Designing a nanobody against a DNA polymerase ligase N-terminal domain

An arginine sits on a loop of the target, offering both a positive charge to pair with and a long side chain to lean against. The target is a DNA polymerase ligase N-terminal domain-containing protein from Dactylosporangium, and the binder is a nanobody. All structures and changes in binding described here come from computational modelling, not measurement.

Target sequence: MDDQGRATFVLHEHAKPRHHFDLRLEEDGVLRSWAVPRGLPDDPRHNRLAVAVPDHDLEHLTYTDADKSIADIGWWQEVDRNDKRIVFTLHGRGAPRTYALIRTDSDWLLHLMKA

Starting nanobody: QVQLVETGGGLVQAGGSLRLSCAASGNTFDDYNFGWFRQAPGKQRELVAAITFLGITKYADSVKGRFTISRDNTKGSVYLQMNSLKPEDTAVYYCAAAEYDRSLEGERYWGRGTQVTVSS

Here is the predicted structure of the unmutated complex.
Amino acid sequence: MDDQGRATFVLHEHAKPRHHFDLRLEEDGVLRSWAVPRGLPDDPRHNRLAVAVPDHDLEHLTYTDADKSIADIGWWQEVDRNDKRIVFTLHGRGAPRTYALIRTDSDWLLHLMKA
Amino acid sequence: QVQLVETGGGLVQAGGSLRLSCAASGNTFDDYNFGWFRQAPGKQRELVAAITFLGITKYADSVKGRFTISRDNTKGSVYLQMNSLKPEDTAVYYCAAAEYDRSLEGERYWGRGTQVTVSS
Repeated sequence: MDDQGRATFVLHEHAKPRHHFDLRLEEDGVLRSWAVPRGLPDDPRHNRLAVAVPDHDLEHLTYTDADKSIADIGWWQEVDRNDKRIVFTLHGRGAPRTYALIRTDSDWLLHLMKA
Repeated sequence: QVQLVETGGGLVQAGGSLRLSCAASGNTFDDYNFGWFRQAPGKQRELVAAITFLGITKYADSVKGRFTISRDNTKGSVYLQMNSLKPEDTAVYYCAAAEYDRSLEGERYWGRGTQVTVSS
């Protein structure tokens, strides 16, 4: 939770083993996490791979080191959810954007919703 | 482009174990996700296990607890340890690779396969 009781998020950027990003959403006292190798999509017509990874503890939200940095940080809110998708708005450093994480057979897809 | 060569298949009694190996060559091994797929006669090819470039693993429900996928980035090899084998595990097993930002459900590179036969 941030200082206003809102659920937090972070987009971590990693240099190793290969350049990629991790999206982490605070929920139920943990950081639900997906690796997003190309980062957040910037075009609603082109989805990006998201790979579910283990939850992290909340202290990881602001963790950085020589190979890991914070690409974006702020709060998020759920817009809609079912067994196969989570629709959510990220309130980071720029204008808010709404995404969908869509479950596939082996992975997830990250989709940018139209404004 | 990546080239994949599977070894380690064979005939084994039910309850036995086998270890499959997949040697990957041609490009930087770290840039790929890998998986093992299998195809029994008359069936569609199915994902058995996957391991991402980050080392995150995923398993089909039918093999959880019995099979373990791993990768050795130094040797450029992917492994499938298969324990407690059952006759229904009989299939041709294929190594597959996708670039790190692509799903193994999409376009991918395939090995030629190795036969695993589990007798009852």

Numbering runs sequentially along each chain, without an antibody scheme. Target residues are marked as such, and all others belong to the nanobody. The arginine is target R18, and the starting model places D31 of CDR1 and F53 of CDR2 against it. CDR3 stretches from there to target R38 and the polar loop of target T104 to D107. Each mutant is compared with the parent sequence, meaning the best design so far.

1. What happens when N33R/L54G/E105Q alters all three CDRs? Predicted binding is far weaker. The model cannot place the mutant reliably, so only the old contacts offer clues. N33 grazes target L49, L54 rests against target P17 and H20, and E105 hydrogen bonds to target T104, D105 and S106. Glycine removes a hydrophobic side chain and arginine adds bulk and charge, but their effects cannot be separated.

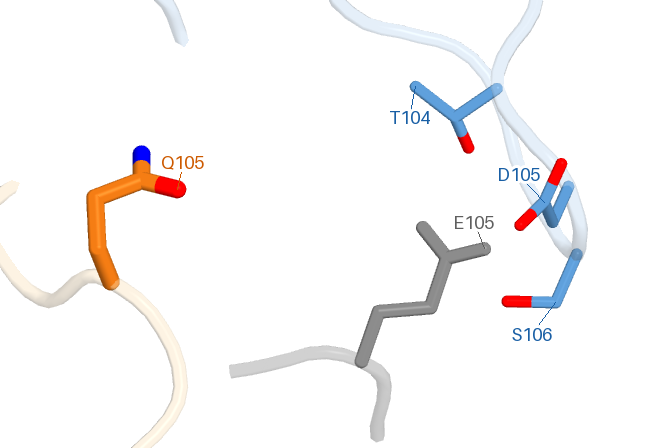
E105Q on the parent's pose beside target T104, D105 and S106, with the old side chain gray, the new one orange and the target blue. Each close-up shows one of several predicted models, with close polar atoms joined by dashes; the description keeps to bonds found in a majority of the models.

2. How does L54I/R102I, with isoleucines in CDR2 and CDR3, fare? It comes out far behind in the prediction, with no dependable binding arrangement. Isoleucine branches closer to the backbone than leucine and may fit differently against target P17 and H20. R102 only brushes target L49, so its contacts explain little.

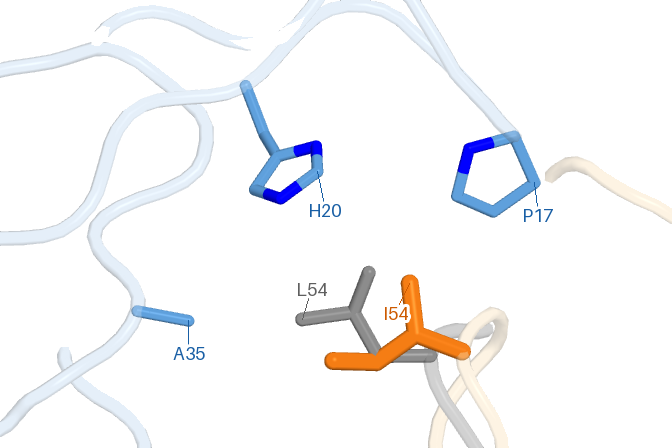
L54I on the parent's pose, with target P17, H20 and A35.

3. What does L54F do alone in CDR2? The mutant is predicted to bind more weakly. The ring keeps target P17, leaves target H20 and reaches target A35, V51 and V53, while D31 settles against target R18. The contacts do not clearly explain the loss, but touching more hydrophobic surface evidently need not help.

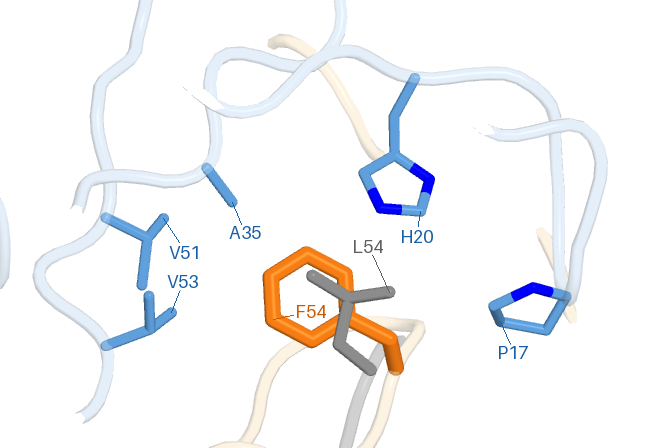
L54F with target P17, H20, A35, V51 and V53.

4. What about F53Y/K58T/Y100G, spanning CDR2 and CDR3? The calculation strongly disfavors it and finds no convincing pose. In the parent sequence, F53 and Y100 both lie against target R18 and P37, and K58 hydrogen bonds to the backbone of target S106. Losing the Y100 ring is a plausible cause, though the hydroxyl added at 53 and the shorter side chain at 58 could also matter.

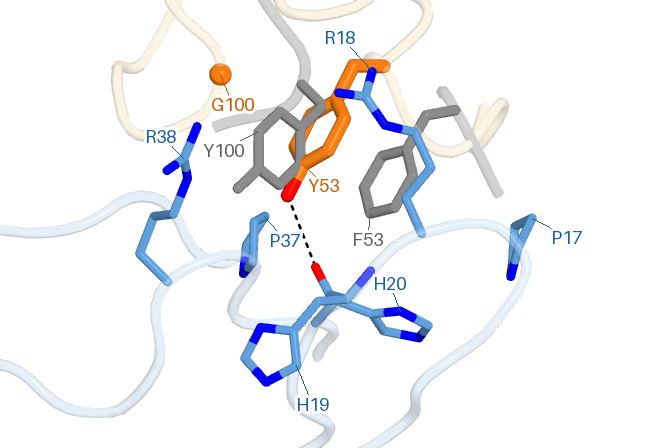
F53Y and Y100G with target P17, R18, H20, P37 and R38.

5. How does moving an aromatic ring from CDR3 to CDR1, with D31F/Y100S, turn out? Predicted binding is much weaker, and the pose is uncertain. D31 forms a salt bridge with target R18, and Y100 adds a hydrogen bond and packing. Phenylalanine has no charge and serine has little surface, so the arginine probably loses support from both.

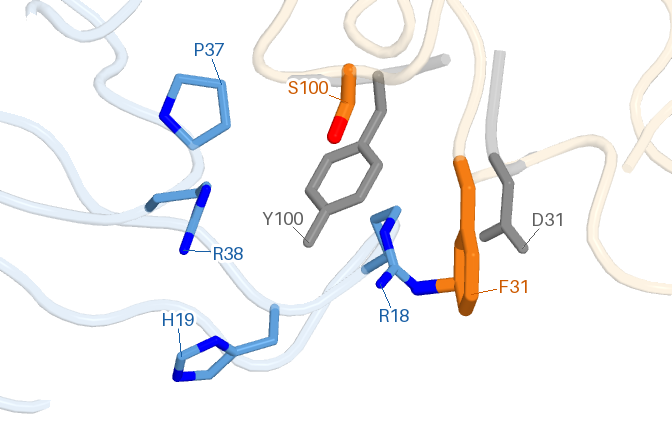
Y100S and D31F with target R18, H19, P37 and R38.

6. What follows from N33W, a larger side chain in CDR1? The mutant falls far behind in the prediction. Asparagine grazes target L49, and tryptophan merely grazes target L49 and D107. These contacts do not account for so large a loss, though the ring might disturb the nanobody's own loops.

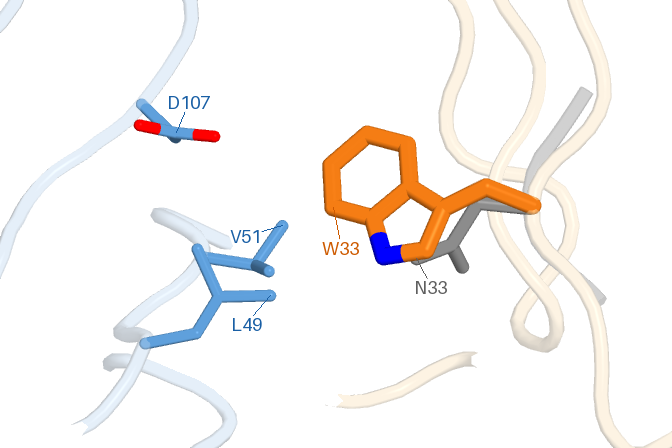
N33W with target L49, V51 and D107.

7. How does CDR3 respond to D101Y/S103L/E105D? This mutant is disfavored by the calculation. Y101 still touches target R38 but cannot form the salt bridge. L103 trades a hydrogen bond to target D107 for packing against target L49, D107 and L109. The shorter acid at 105 keeps target S106 but loses target T104 and D105. The new packing apparently fails to repay the lost polar contacts.

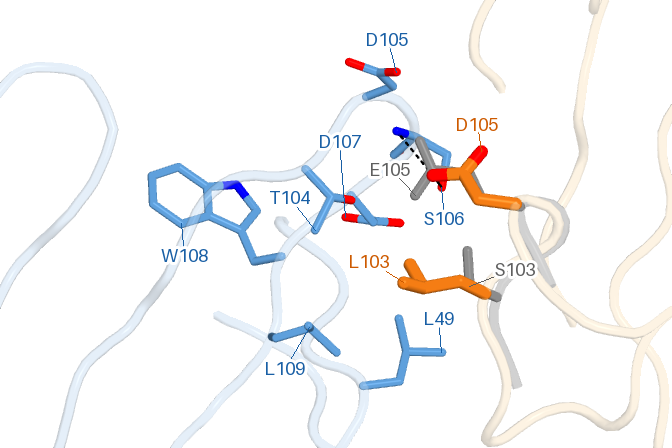
E105D and S103L with target L49, T104 to D107 and L109.

8. What is the effect of F53M, a flexible chain replacing a CDR2 ring? Predicted binding is weaker. Methionine keeps target R18 but loses target H20 and P37. New contacts elsewhere, L47 with target S106 and both T52 and I56 with target V51, do not make up for it. A flat ring seems better suited to spanning this patch.

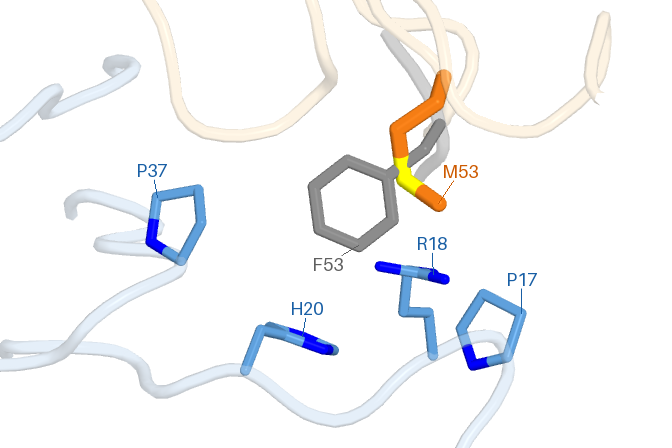
F53M with target P17, R18, H20 and P37.

9. Where does N33T/L54F/S103N, with an edit in each CDR, land? It comes out far behind in the prediction, without a trustworthy pose. L54F is already unfavorable alone. The further loss may come from changing N33 near target L49 or from lengthening S103, which hydrogen bonds to target D107.

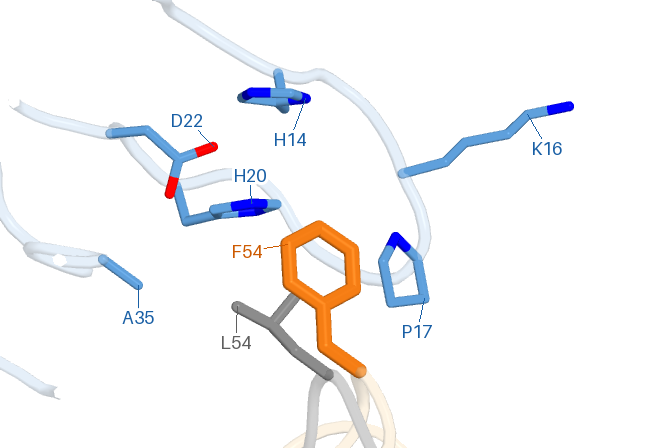
L54F on the parent's pose, with target P17, H20 and A35.

10. What do K58H/D101I in CDR2 and CDR3 bring? The mutant is predicted to bind far more weakly, and its placement is unclear. Histidine may not reach the backbone of target S106 as lysine does, and isoleucine cannot pair with the charge of target R38. Either could contribute.

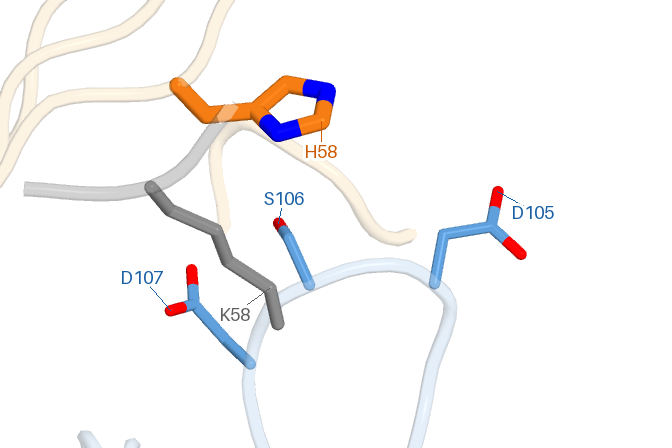
K58H with target D105, S106 and D107.

11. How does T52V/E105L, making CDR2 and CDR3 more hydrophobic, compare? It comes out ahead in the prediction and becomes the parent sequence. T52 only skims target V51, whereas valine, with a methyl in place of the hydroxyl, nestles against it. L105 stays against target D105 and S106, giving up hydrogen bonds but also removing a negative charge beside the aspartate. Framework L47 joins it there, and D30 gains a backbone hydrogen bond to target R18. Meanwhile, K58 and Y100 lose their hydrogen bonds and L54 leaves target H20. This mutant alone cannot show which edit helps.

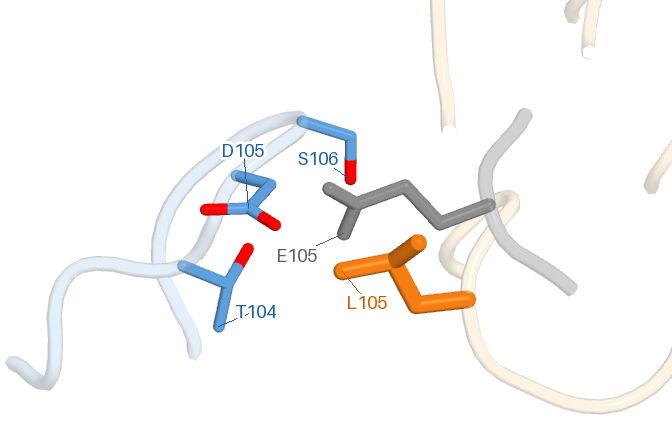
E105L with target T104, D105 and S106.

12. What does D31F/R102E/L105F do in CDR1 and CDR3? The calculation disfavors it heavily and settles on no reliable pose. The salt bridge to target R18 is again removed, a charge is reversed near target L49, and a bulkier side chain faces target D105 and S106. Blame cannot be assigned among them.

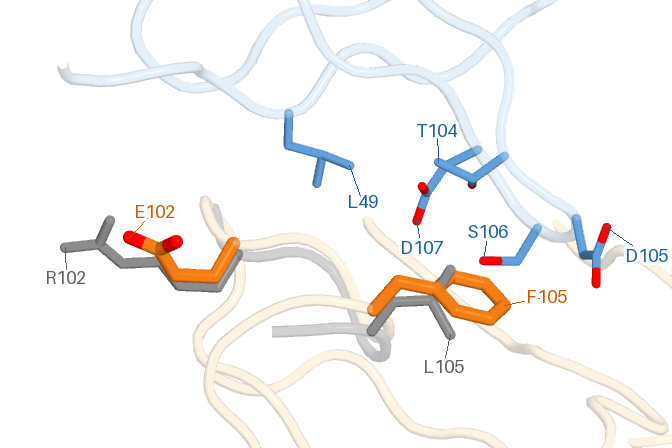
L105F and R102E with target L49 and T104 to D107.

13. How do the adjacent CDR2 edits F53H/L54F behave? Predicted binding is far weaker. H53 keeps target H20 and A35 and gains target V51, but lets go of target R18 and P37. F54 extends from target P17 onto target R18 and H20. I56 loses target V51, and R102 ends up near the like-charged target R38. The rearrangement suggests that a ring at 54 cannot stand in for F53.

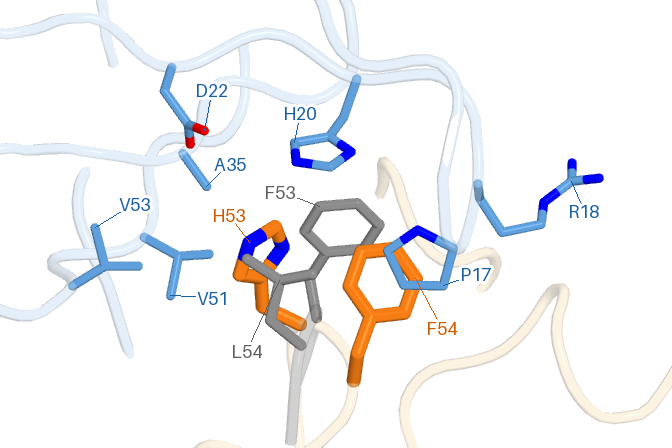
F53H and L54F with target P17, R18, H20, A35, V51 and V53.

14. What comes of I56M/S103R/L105F in CDR2 and CDR3? The mutant is predicted to bind much more weakly. M56 adds target P54 to its contacts with target V51 and V53, and R103 presses against target L49 and L109, which serine only skims. F105 keeps target S106, but both it and L47 lose target D105, where K58 moves in. D30 loses its bond to target R18. Placing a charge against leucines may be costly, though no edit is isolated.

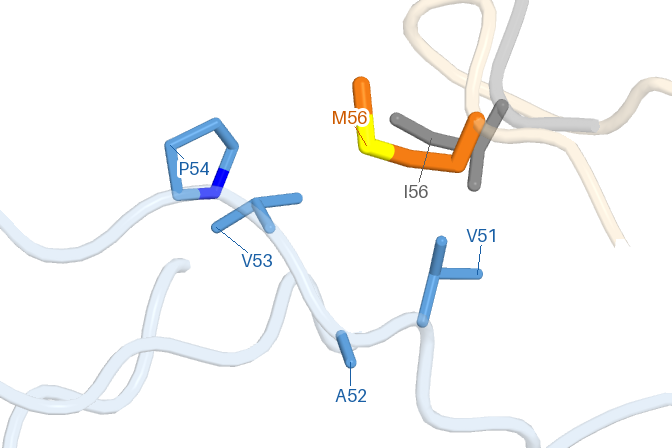
I56M with target V51, A52, V53 and P54.

15. What if L105E returns glutamate to CDR3? The calculation favors it, and it becomes the parent sequence. Leucine offers only packing, while glutamate lies against target T104 and hydrogen bonds to target S106, which apparently outweighs the nearby charge of target D105. This design differs from the start only by T52V, so that edit can now be credited with the predicted gain over the start.

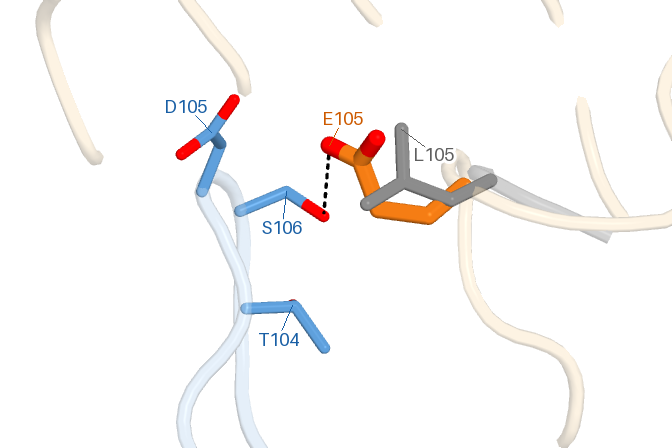
L105E with target T104, D105 and S106.

16. How do phenylalanines in CDR1 and CDR3, D31F/Y100F/L104F, perform? They come out far behind in the prediction, leaving the pose unresolved. F31 cannot form the salt bridge to target R18, and F100 lacks the hydroxyl for the hydrogen bond Y100 now makes to target R38. F104 adds bulk where leucine meets target S106. Every mutant containing D31F has fared poorly, though always alongside other edits.

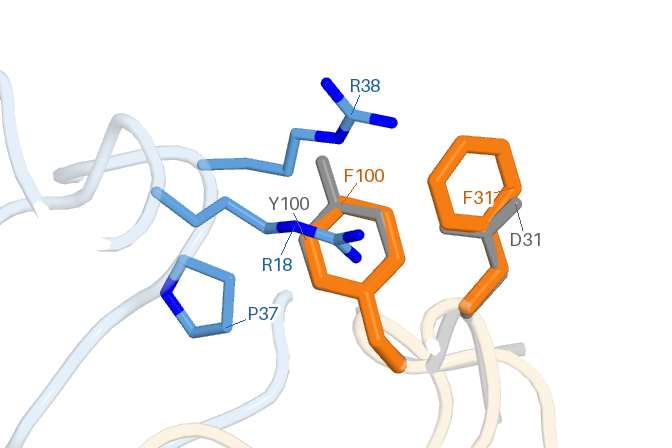
Y100F and D31F with target R18, P37 and R38.

17. What does the CDR3 charge reversal R102E do alone? Predicted binding is about the same, and the parent sequence stays. Both side chains only brush target L49, which may be why the charge matters little. Y100 loses its hydrogen bond to target R38 at no evident cost.

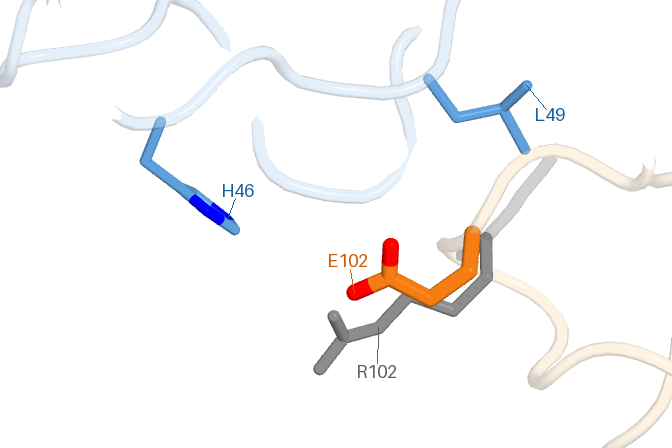
R102E with target H46 and L49.

18. How does G55D/R102E/E105Q, in CDR2 and CDR3, compare? It is predicted to bind more tightly, and all three edits are kept. Q105 preserves the packing with target T104 and the hydrogen bond to target S106 without a negative charge beside target D105. L104 gains a backbone hydrogen bond to target D107, while Y100 loses its bond to target R38. Position 55 makes no lasting target contact before or after, and R102E is neutral alone. Glutamine is therefore a plausible source of the gain, but G55D cannot be ruled out.

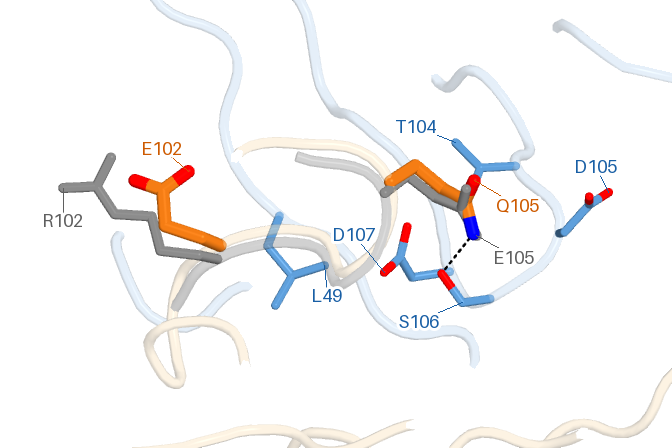
E105Q and R102E with target L49 and T104 to D107.

The best design overall carries T52V/G55D/R102E/E105Q. It is predicted to bind far more tightly than the start, and its interface is modelled with confidence.

Final nanobody: QVQLVETGGGLVQAGGSLRLSCAASGNTFDDYNFGWFRQAPGKQRELVAAIVFLDITKYADSVKGRFTISRDNTKGSVYLQMNSLKPEDTAVYYCAAAEYDESLQGERYWGRGTQVTVSS

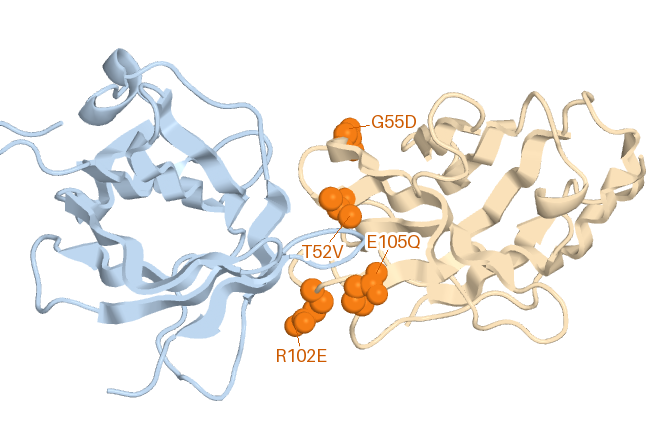
The final complex, with the target pale blue, the nanobody pale orange and the side chains that differ from the start as orange spheres.

For this target, the predictions favor acids at 31 and 101 to pair with target R18 and R38, and aromatic rings at 53 and 100 against target R18 and P37. Of these positions, only 53 is tested alone. They also favor compact hydrophobic side chains in CDR2: valine at 52 against target V51, leucine at 54 against target P17, and isoleucine at 56 along target V51 and V53. The target's polar loop seems to suit serine at 103 for target D107 and a long hydrogen-bonding side chain at 105, possibly best uncharged, for target S106, with L47, K58 and L104 packed alongside. Position 102 accepts either charge. The predictions disfavor tryptophan at 33, methionine at 53 and phenylalanine at 54, as well as combinations that remove a salt bridge, strip away the Y100 ring or enlarge S103.